Designing a small binder for a bacterial signal transduction protein

How does a small protein grip a surface where oily and charged side chains lie side by side? On this bacterial signal transduction protein, the site spans helices, strands and loops, with leucines and valines set among lysines and acidic residues. Covering nonpolar groups is generally favorable, while burying a charge without a partner is costly.

The target sequence: MLAKEIMNKIVTAATRKTNGRDLSVKLLSGMYSGLPVVDEGKVVGVVTEFDLLKAVKEGKDLQHIFAEDIMTKEPICVEEDTHVEEIIKKMTEHNIIRVPVVRKGTLIGVISRCDVLNSLIQPGFVTFYGD

The starting binder, 88 residues long: SPPSSSFYFDEDEEEAFRPALELADALLDEVEEEGASAEDAEEAFQEAKRRLKARLPGYSDDAILLLLLIVFKERNGGNLDFFARILQ

Predicted complex (target, then binder):
Amino acid sequence: MLAKEIMNKIVTAATRKTNGRDLSVKLLSGMYSGLPVVDEGKVVGVVTEFDLLKAVKEGKDLQHIFAEDIMTKEPICVEEDTHVEEIIKKMTEHNIIRVPVVRKGTLIGVISRCDVLNSLIQPGFVTFYGD
Amino acid sequence: SPPSSSFYFDEDEEEAFRPALELADALLDEVEEEGASAEDAEEAFQEAKRRLKARLPGYSDDAILLLLLIVFKERNGGNLDFFARILQ
């Protein structure tokens, strides 16, 4: 089972120059705690509600901070042909709930823990574990 | 309530804001129990905002707003029109 086969292709993303106000609208209206940040379609970071809270508590102005200023750079991603077992390993090792899926750095989808769980209970991918 | 999803699971960062988030949640409960705006979520939000500002004088207006919007989202779900209007 590959990342491209289980991923959600409908992804809300921010750009480097998305300001804190627009980031807040995207996060809050979409019920997301975080967004991938892209530059010409390529993933360059991730930004969260807590990145925003930290910045504004430090006295920065929501309208004058940008995603590139507060984002986590070099985010954990998976390639489109990454196997589910490796996705599980990355999620566990890095304590993450969602990962961007990329094709040569370009954002093509997102995989959540729920997407992984659903892939494991599908008939074509279920193995007997001796329970 | 629906679980909030995150790209990263950062307990230290969440813990730093937990007391402020809990206070915002408690103030929304207070306003709702008083019946100030059972029919208008925006009125309840604006009253809770006034009370939270008084309790967190070291927080900027943007920080107060964002704290309440995060809590409001957890209670009421996503609402583009409401959040866009409040954040204008």

All structures and binding changes here come from computation, and none from laboratory measurement. Each mutant is built from the running best, initially the starting binder, and compared with it. Replacements are always in the binder.

1. What happens with p.Tyr8Arg, in a loop where the tyrosine lies against the target's Val46 and Ile96? Result: The modelled interaction is about unchanged, and the running best stays. Arginine keeps the Ile96 contact but not Val46, so its long carbon stem may be an adequate substitute for the ring.

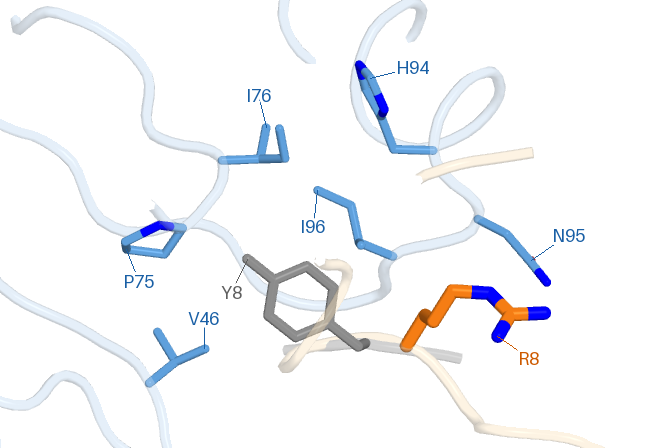
The p.Tyr8Arg site near target Val46 and Ile96, with the old side chain gray, the new one orange and target residues blue. Only one of the repeated predictions is pictured each time, with dashes for its possible hydrogen bonds; the text counts only contacts that most of the models share.

2. Loop residue Tyr59 rests against the target's Lys57, so how does p.Tyr59Leu fare? Result: The modelled interaction gets weaker, and leucine is dropped. The mutant cannot be placed reliably on the target. A lysine can pair with an aromatic face or a polar group, and leucine's lack of either may be the cause.

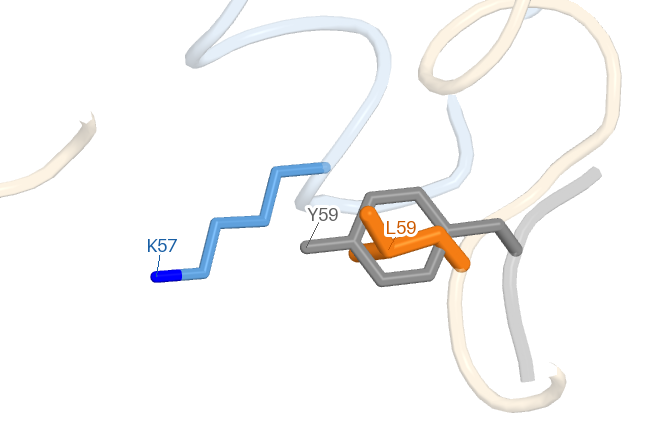
The p.Tyr59Leu site beside target Lys57.

3. What follows from p.Ser4Asn, p.Tyr8Phe, p.Glu13Arg and p.Leu87Ile together? Ser4 has no steady partner, Tyr8 touches target Val46 and Ile96, and Glu13 sits near the like charge of target Asp51. Leu87, in helix 4, meets target Ser24 and Val25 and has a backbone hydrogen bond to Arg21. Result: The set is expected to hurt and is discarded. Its binding geometry is uncertain, and no single replacement can be blamed.

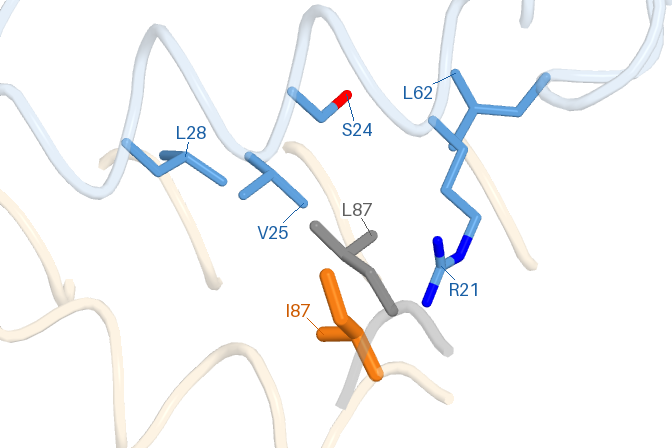
The p.Leu87Ile replacement, overlaid on the earlier design's pose, near target Arg21, Ser24 and Val25.

4. What about p.Tyr8Thr, p.Glu13Asp and p.Leu87Pro, at positions facing target Ile96, Asp51 and Val25 respectively? Result: The modelled interaction gets much weaker, so none is kept. No dependable arrangement emerges. Proline lacks the amide hydrogen that a helix uses and could distort helix 4, though the other two replacements may contribute.

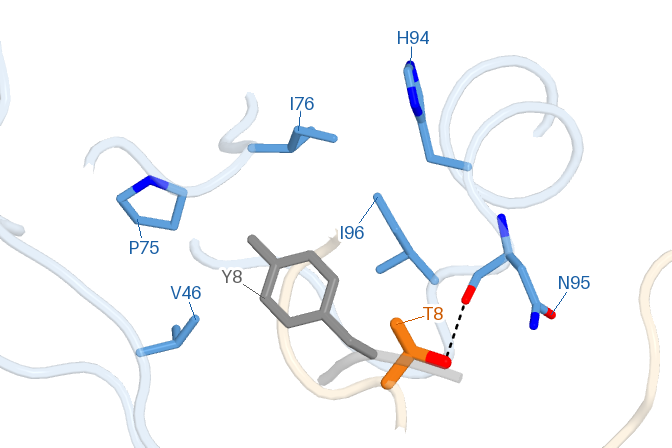
The p.Tyr8Thr site near target Val46 and Ile96.

5. Asp62, in helix 3, touches target Val56 and Leu62, hydrogen-bonds to the Leu62 backbone and lies near the negative Asp61. What does p.Asp62Tyr do? Result: It is expected to hurt badly and is rejected. The model finds no convincing placement. Tyrosine removes the like charge, but its rigid ring may be too bulky to preserve the backbone hydrogen bond.

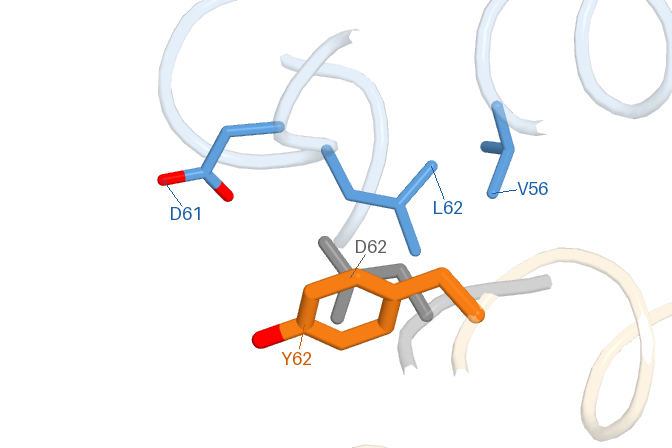
The p.Asp62Tyr site with target Val56, Asp61 and Leu62.

6. How does the binder respond to p.Phe7Met, where the loop's ring covers target Gly34, Leu35, Pro36, Val46, Arg98, Val99, Pro100 and Val110? Result: The modelled interaction holds roughly level, and phenylalanine stays. Methionine retains only Gly34 and Arg98. A flexible nonpolar chain apparently suffices, although the contacts do not explain why the smaller footprint costs so little.

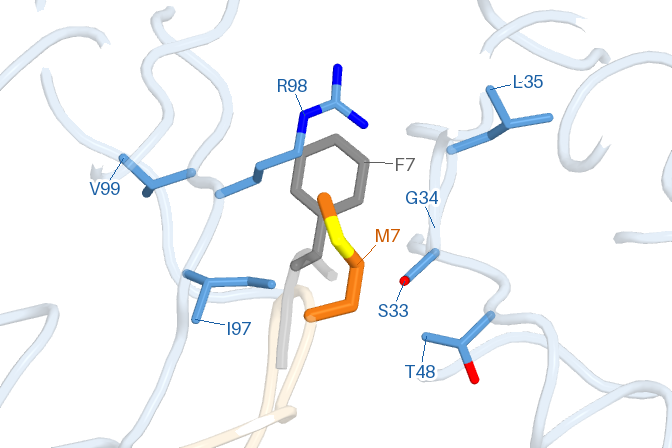
The p.Phe7Met site near target Gly34, Leu35 and Arg98.

7. What comes of combining p.Pro2Arg, p.Phe17Asp, p.Ser60Asp and p.Ala63Gln? Pro2 has no lasting contact, while Phe17 in helix 1 covers target Phe50, Leu53, Lys54 and Lys57. Ser60 hydrogen-bonds to the backbone of target Val56, a residue Ala63 also touches. Result: A much weaker modelled interaction rules out the set. The complex is poorly defined. Putting a charge against Phe50 and Leu53 is a plausible cause, but is not tested alone.

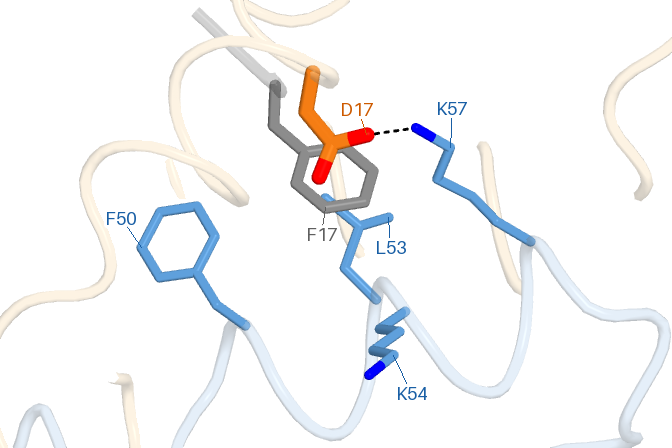
The p.Phe17Asp site with target Phe50, Leu53, Lys54 and Lys57.

8. Ser5 makes a backbone hydrogen bond to target Ser33, Asn79 grazes Ser29, and Phe83 in helix 4 lies over Leu28 and Ser29. How do p.Ser5Leu, p.Asn79Asp and p.Phe83Leu fare together? Result: They are expected to hurt and are left behind. With no trustworthy placement, thinner coverage of Leu28 is only one possible explanation.

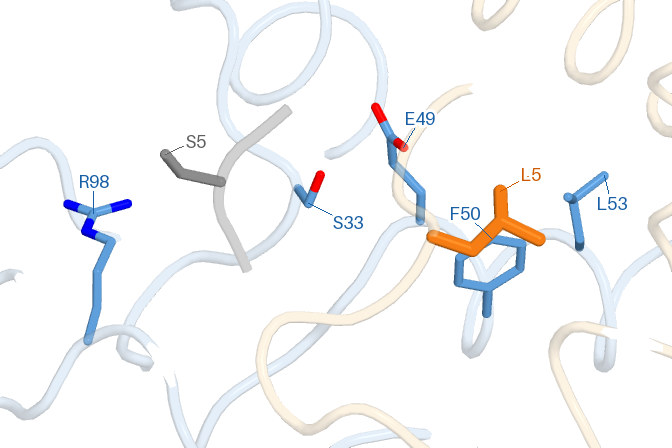
The p.Ser5Leu replacement, overlaid on the earlier design's pose, near target Ser33 and Arg98.

9. What is the effect of p.Ile70Phe, in helix 3 opposite target Glu49 and Leu53? Result: The modelled interaction hardly moves, so isoleucine remains. The ring additionally reaches target Leu28, and binder Ser6 gains a backbone hydrogen bond to Ser33. However, binder Leu66 leaves Leu53 and binder Leu87 loses its bond to Arg21, so gains and losses may cancel.

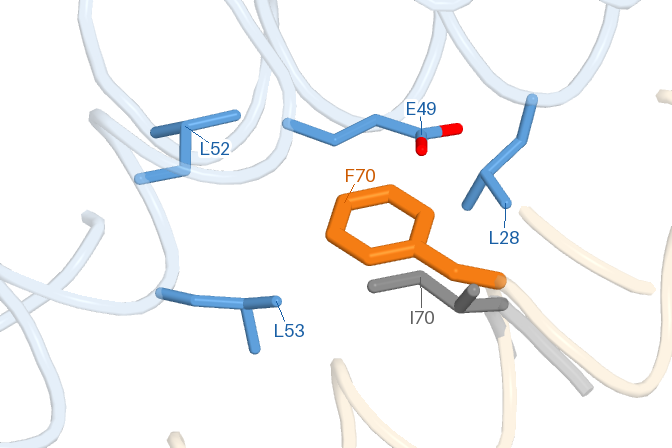
The p.Ile70Phe site with target Leu28, Glu49 and Leu53.

10. What does p.Phe17Trp do where the ring meets target Phe50, Leu53, Lys54 and Lys57? Result: The modelled interaction gets stronger, and this mutant becomes the running best. Tryptophan touches Phe50, Leu53 and Lys57, but no longer Lys54. With no new partner, the likely benefit is a broader ring covering the nonpolar patch and the lysine's stem more fully.

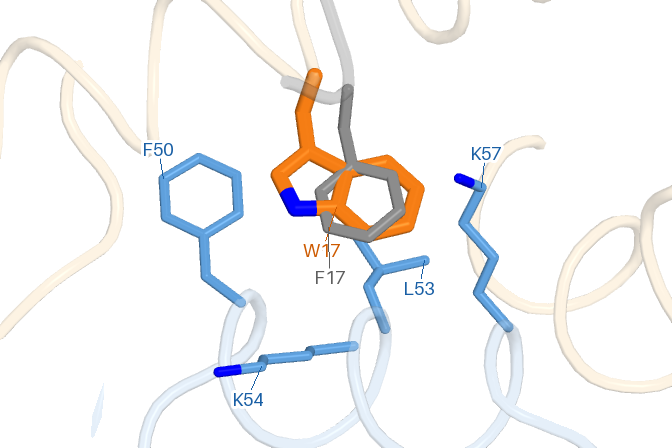
The p.Phe17Trp site with target Phe50, Leu53, Lys54 and Lys57.

11. In the running best, Glu13 of helix 1 leans on target Phe50. How does p.Glu13Phe turn out? Result: It is expected to hurt severely and is not adopted. Pairing two rings sounds attractive, yet the binder has no reliable placement. The earlier contact does not explain this, though a rigid ring may crowd Phe50.

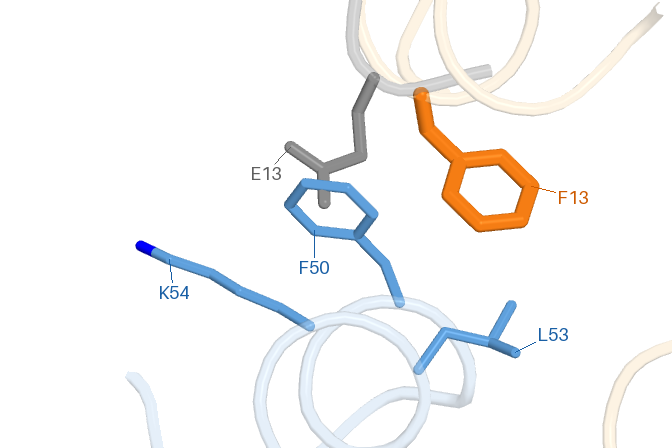
The p.Glu13Phe site near target Phe50, Leu53 and Lys54.

12. What happens with p.Tyr8Phe, p.Leu21Phe, p.Leu66Tyr and p.Phe83Glu? Tyr8 now hydrogen-bonds to the target's Ile76 backbone and touches Ile96, while Leu21 brushes Phe50. Leu66 nestles among target Leu52, Leu53, Val56 and Leu62, and Phe83 covers Leu28 and Ser29. Result: The modelled interaction weakens sharply, and the set is abandoned. The geometry is unresolved. Crowding at position 66 or a charge against Leu28 could each be responsible.

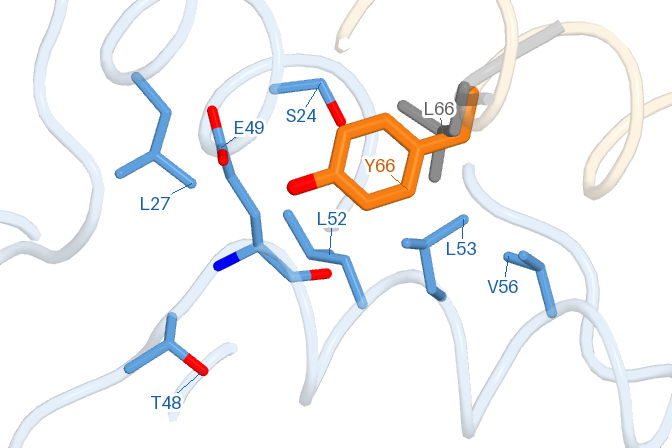
The p.Leu66Tyr replacement, overlaid on the earlier design's pose, near target Leu52, Leu53 and Val56.

13. How do p.Tyr8Asn, p.Asp62Glu, p.Leu66Glu and p.Gln88Glu perform together? Tyr8 contacts target Ile76 and Ile96, Asp62 bonds to the Leu62 backbone near Asp61, Leu66 occupies the nonpolar patch around Leu52, and Gln88 skims Arg21. Result: They are expected to hurt greatly, and the running best stands. No credible complex is obtained. Burying Glu66 among leucines is a reasonable suspect, though unproven.

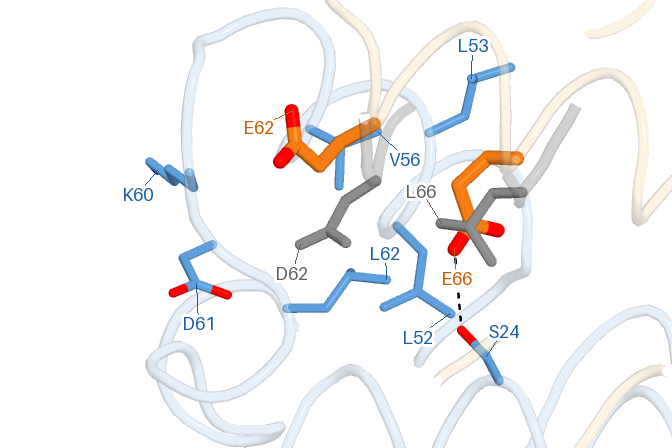
The p.Leu66Glu and p.Asp62Glu sites near target Leu52, Leu53, Val56, Asp61 and Leu62.

14. What changes with p.Ser5Thr, at the loop residue whose backbone bonds to target Ser33? Result: The modelled interaction is essentially the same, and serine is retained. Threonine instead lightly touches target Thr72 and Ile76, and binder Phe9 loses a backbone hydrogen bond with Asn95. This end of the binder seems able to shift at little cost.

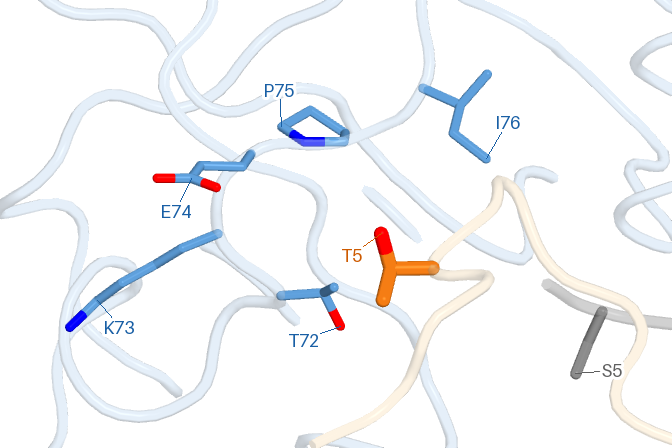
The p.Ser5Thr site, with the old binder overlaid on the new pose, near target Thr72 and Ile76.

15. What is the outcome of p.Phe7Tyr, p.Leu21Glu, p.Ser60Glu and p.Asn79Gln? Phe7 covers the target strands around Leu35 and Arg98, and Ser60 bonds to the Val56 backbone. Leu21 and Asn79 only graze target Phe50 and Ser29, respectively. Result: The modelled interaction gets far weaker, and all are rejected. Tyr7 keeps a similar footprint, Glu21 still grazes Phe50, and Gln79 has no steady partner. Glu60 loses the hydrogen bond, while binder Leu66 and Leu67 lose Val56 and Leu53 respectively. Helix 3 may sit less snugly, although its Lys73 gains a bond to the target's Leu27 backbone.

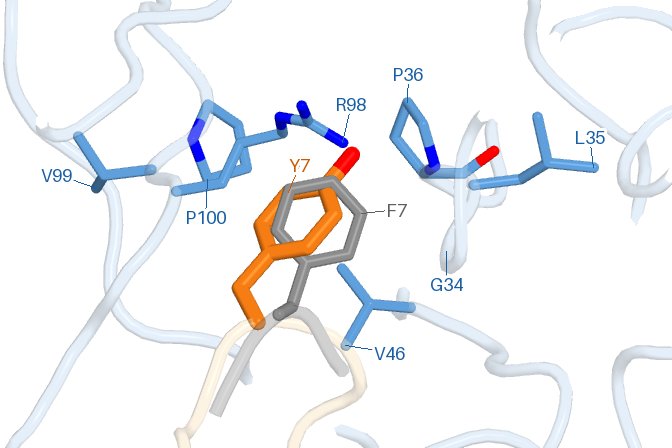
The p.Phe7Tyr site near target Gly34, Leu35, Val46 and Arg98.

16. What do p.Tyr59Glu, p.Leu69Ala, p.Gly78Pro and p.Ala84Glu do together? Tyr59 touches target Lys57, Leu69 meets Leu28, loop residue Gly78 brushes Leu28, Ser29 and Met31, and Ala84 has a backbone bond to Arg21. Result: The combination is expected to help and becomes the running best. Glu59 forms a salt bridge with Lys57, and Pro78 settles against Ser29, Gly30 and Met31, while Ala69 and Glu84 keep the old contacts. Binder Lys73 gains a bond to the Leu27 backbone but leaves Met31, Ser60 loses its Val56 bond, and Phe83 leaves Ser29. Charge pairing and a stiffer loop may both contribute, but neither is isolated.

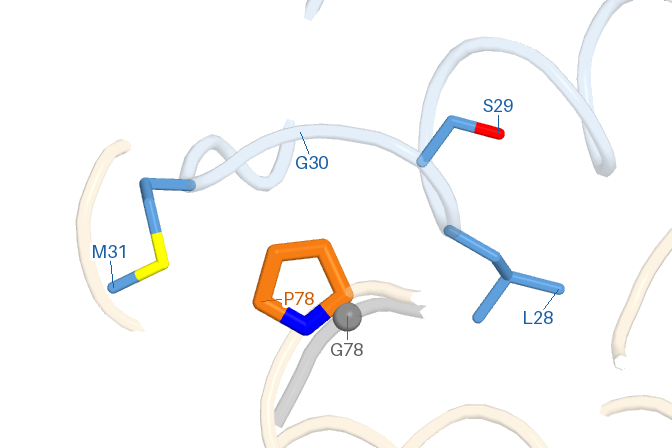
The p.Gly78Pro site with target Leu28, Ser29, Gly30 and Met31.

17. Ala69 in helix 3 touches target Leu28, so what does p.Ala69Gly do? Result: No clear change in the modelled interaction appears, and alanine stays. Glycine makes only glancing contact with Leu28, and binder Asp62 loses its bond to the target's Leu62 backbone. The side chain at position 69 seems to contribute little.

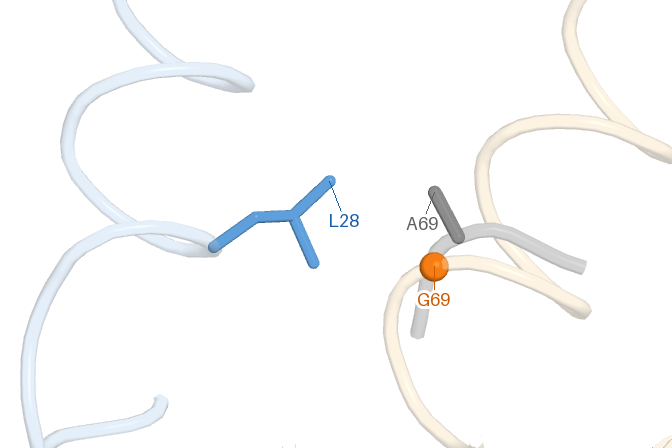
The p.Ala69Gly site beside target Leu28.

18. How does p.Asp62Gln fare, where the aspartate touches target Val56 and Leu62, bonds to the Leu62 backbone and faces Asp61? Result: The modelled interaction strengthens, and Gln62 joins the running best. It keeps those contacts and hydrogen-bonds to Asp61. A slim neutral amide probably turns repulsion into attraction without tyrosine's bulk. Elsewhere, binder Glu84 gains a salt bridge with target Arg21, while binder Glu74 comes near the like charge of Glu49.

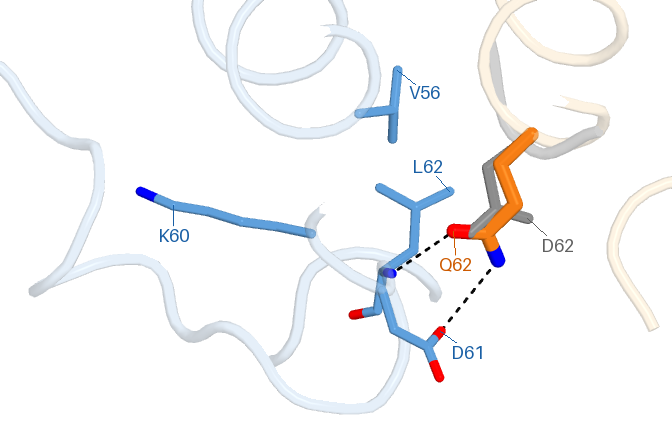
The p.Asp62Gln site with target Val56, Asp61 and Leu62.

19. What follows from p.Ser6Pro, p.Ala63Leu and p.Ile70Val? Loop residue Ser6 touches target Thr48, while in helix 3 Ala63 skims Leu53 and Val56, and Ile70 meets Glu49 and Leu53. Result: The trio is expected to help and is carried forward. Leu63 rests on Val56 and Lys57, and binder Glu59 adds close contact with Lys57. Pro6 merely brushes Arg98, and Val70 keeps only Glu49. Better filling by leucine is a plausible reason, though the credit cannot be divided.

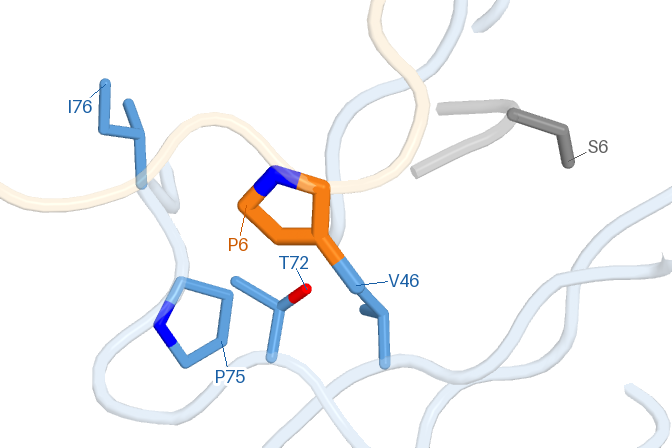
The p.Ser6Pro site, with the old binder overlaid on the new pose, near target Val46, Thr72 and Ile76.

Mutant 19 is the best design overall, with a confidently modelled interface and a far stronger predicted interaction than the starting binder. It carries p.Ser6Pro, p.Phe17Trp, p.Tyr59Glu, p.Asp62Gln, p.Ala63Leu, p.Leu69Ala, p.Ile70Val, p.Gly78Pro and p.Ala84Glu.

Its sequence: SPPSSPFYFDEDEEEAWRPALELADALLDEVEEEGASAEDAEEAFQEAKRRLKARLPGESDQLILLLLAVVFKERNGPNLDFFERILQ

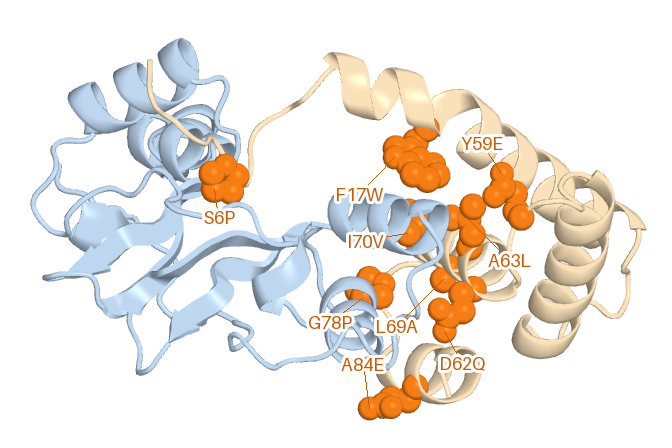
The whole final complex, with the target pale blue, the binder pale orange and side chains that differ from the start as orange spheres.

What, then, does this target want? The predictions favor nonpolar cover for its helix running from Phe50 to Lys57, supplied by tryptophan at binder position 17 and leucines at 63, 66 and 67. Binder Phe83 and Leu87 cover the helix bearing Val25 and Leu28. Binder Phe7 lies on the strands, where it and Phe9 make backbone hydrogen bonds.

Around these patches, the predictions favor matched polar partners: a neutral amide at binder position 62 for target Asp61, glutamates at 59 and 84 for Lys57 and Arg21, and binder Lys73 for Glu49 and nearby backbone groups. Only Trp17 and Gln62 show their predicted benefit as single replacements. Binder positions 5, 7, 8, 69 and 70 each tolerate at least one alternative.

The predictions argue against phenylalanine at binder position 13, tyrosine at 62 and leucine at 59. Less certainly, since the evidence comes from combined replacements, they discourage proline at 87 and acidic side chains at the nonpolar positions 17, 66 and 83.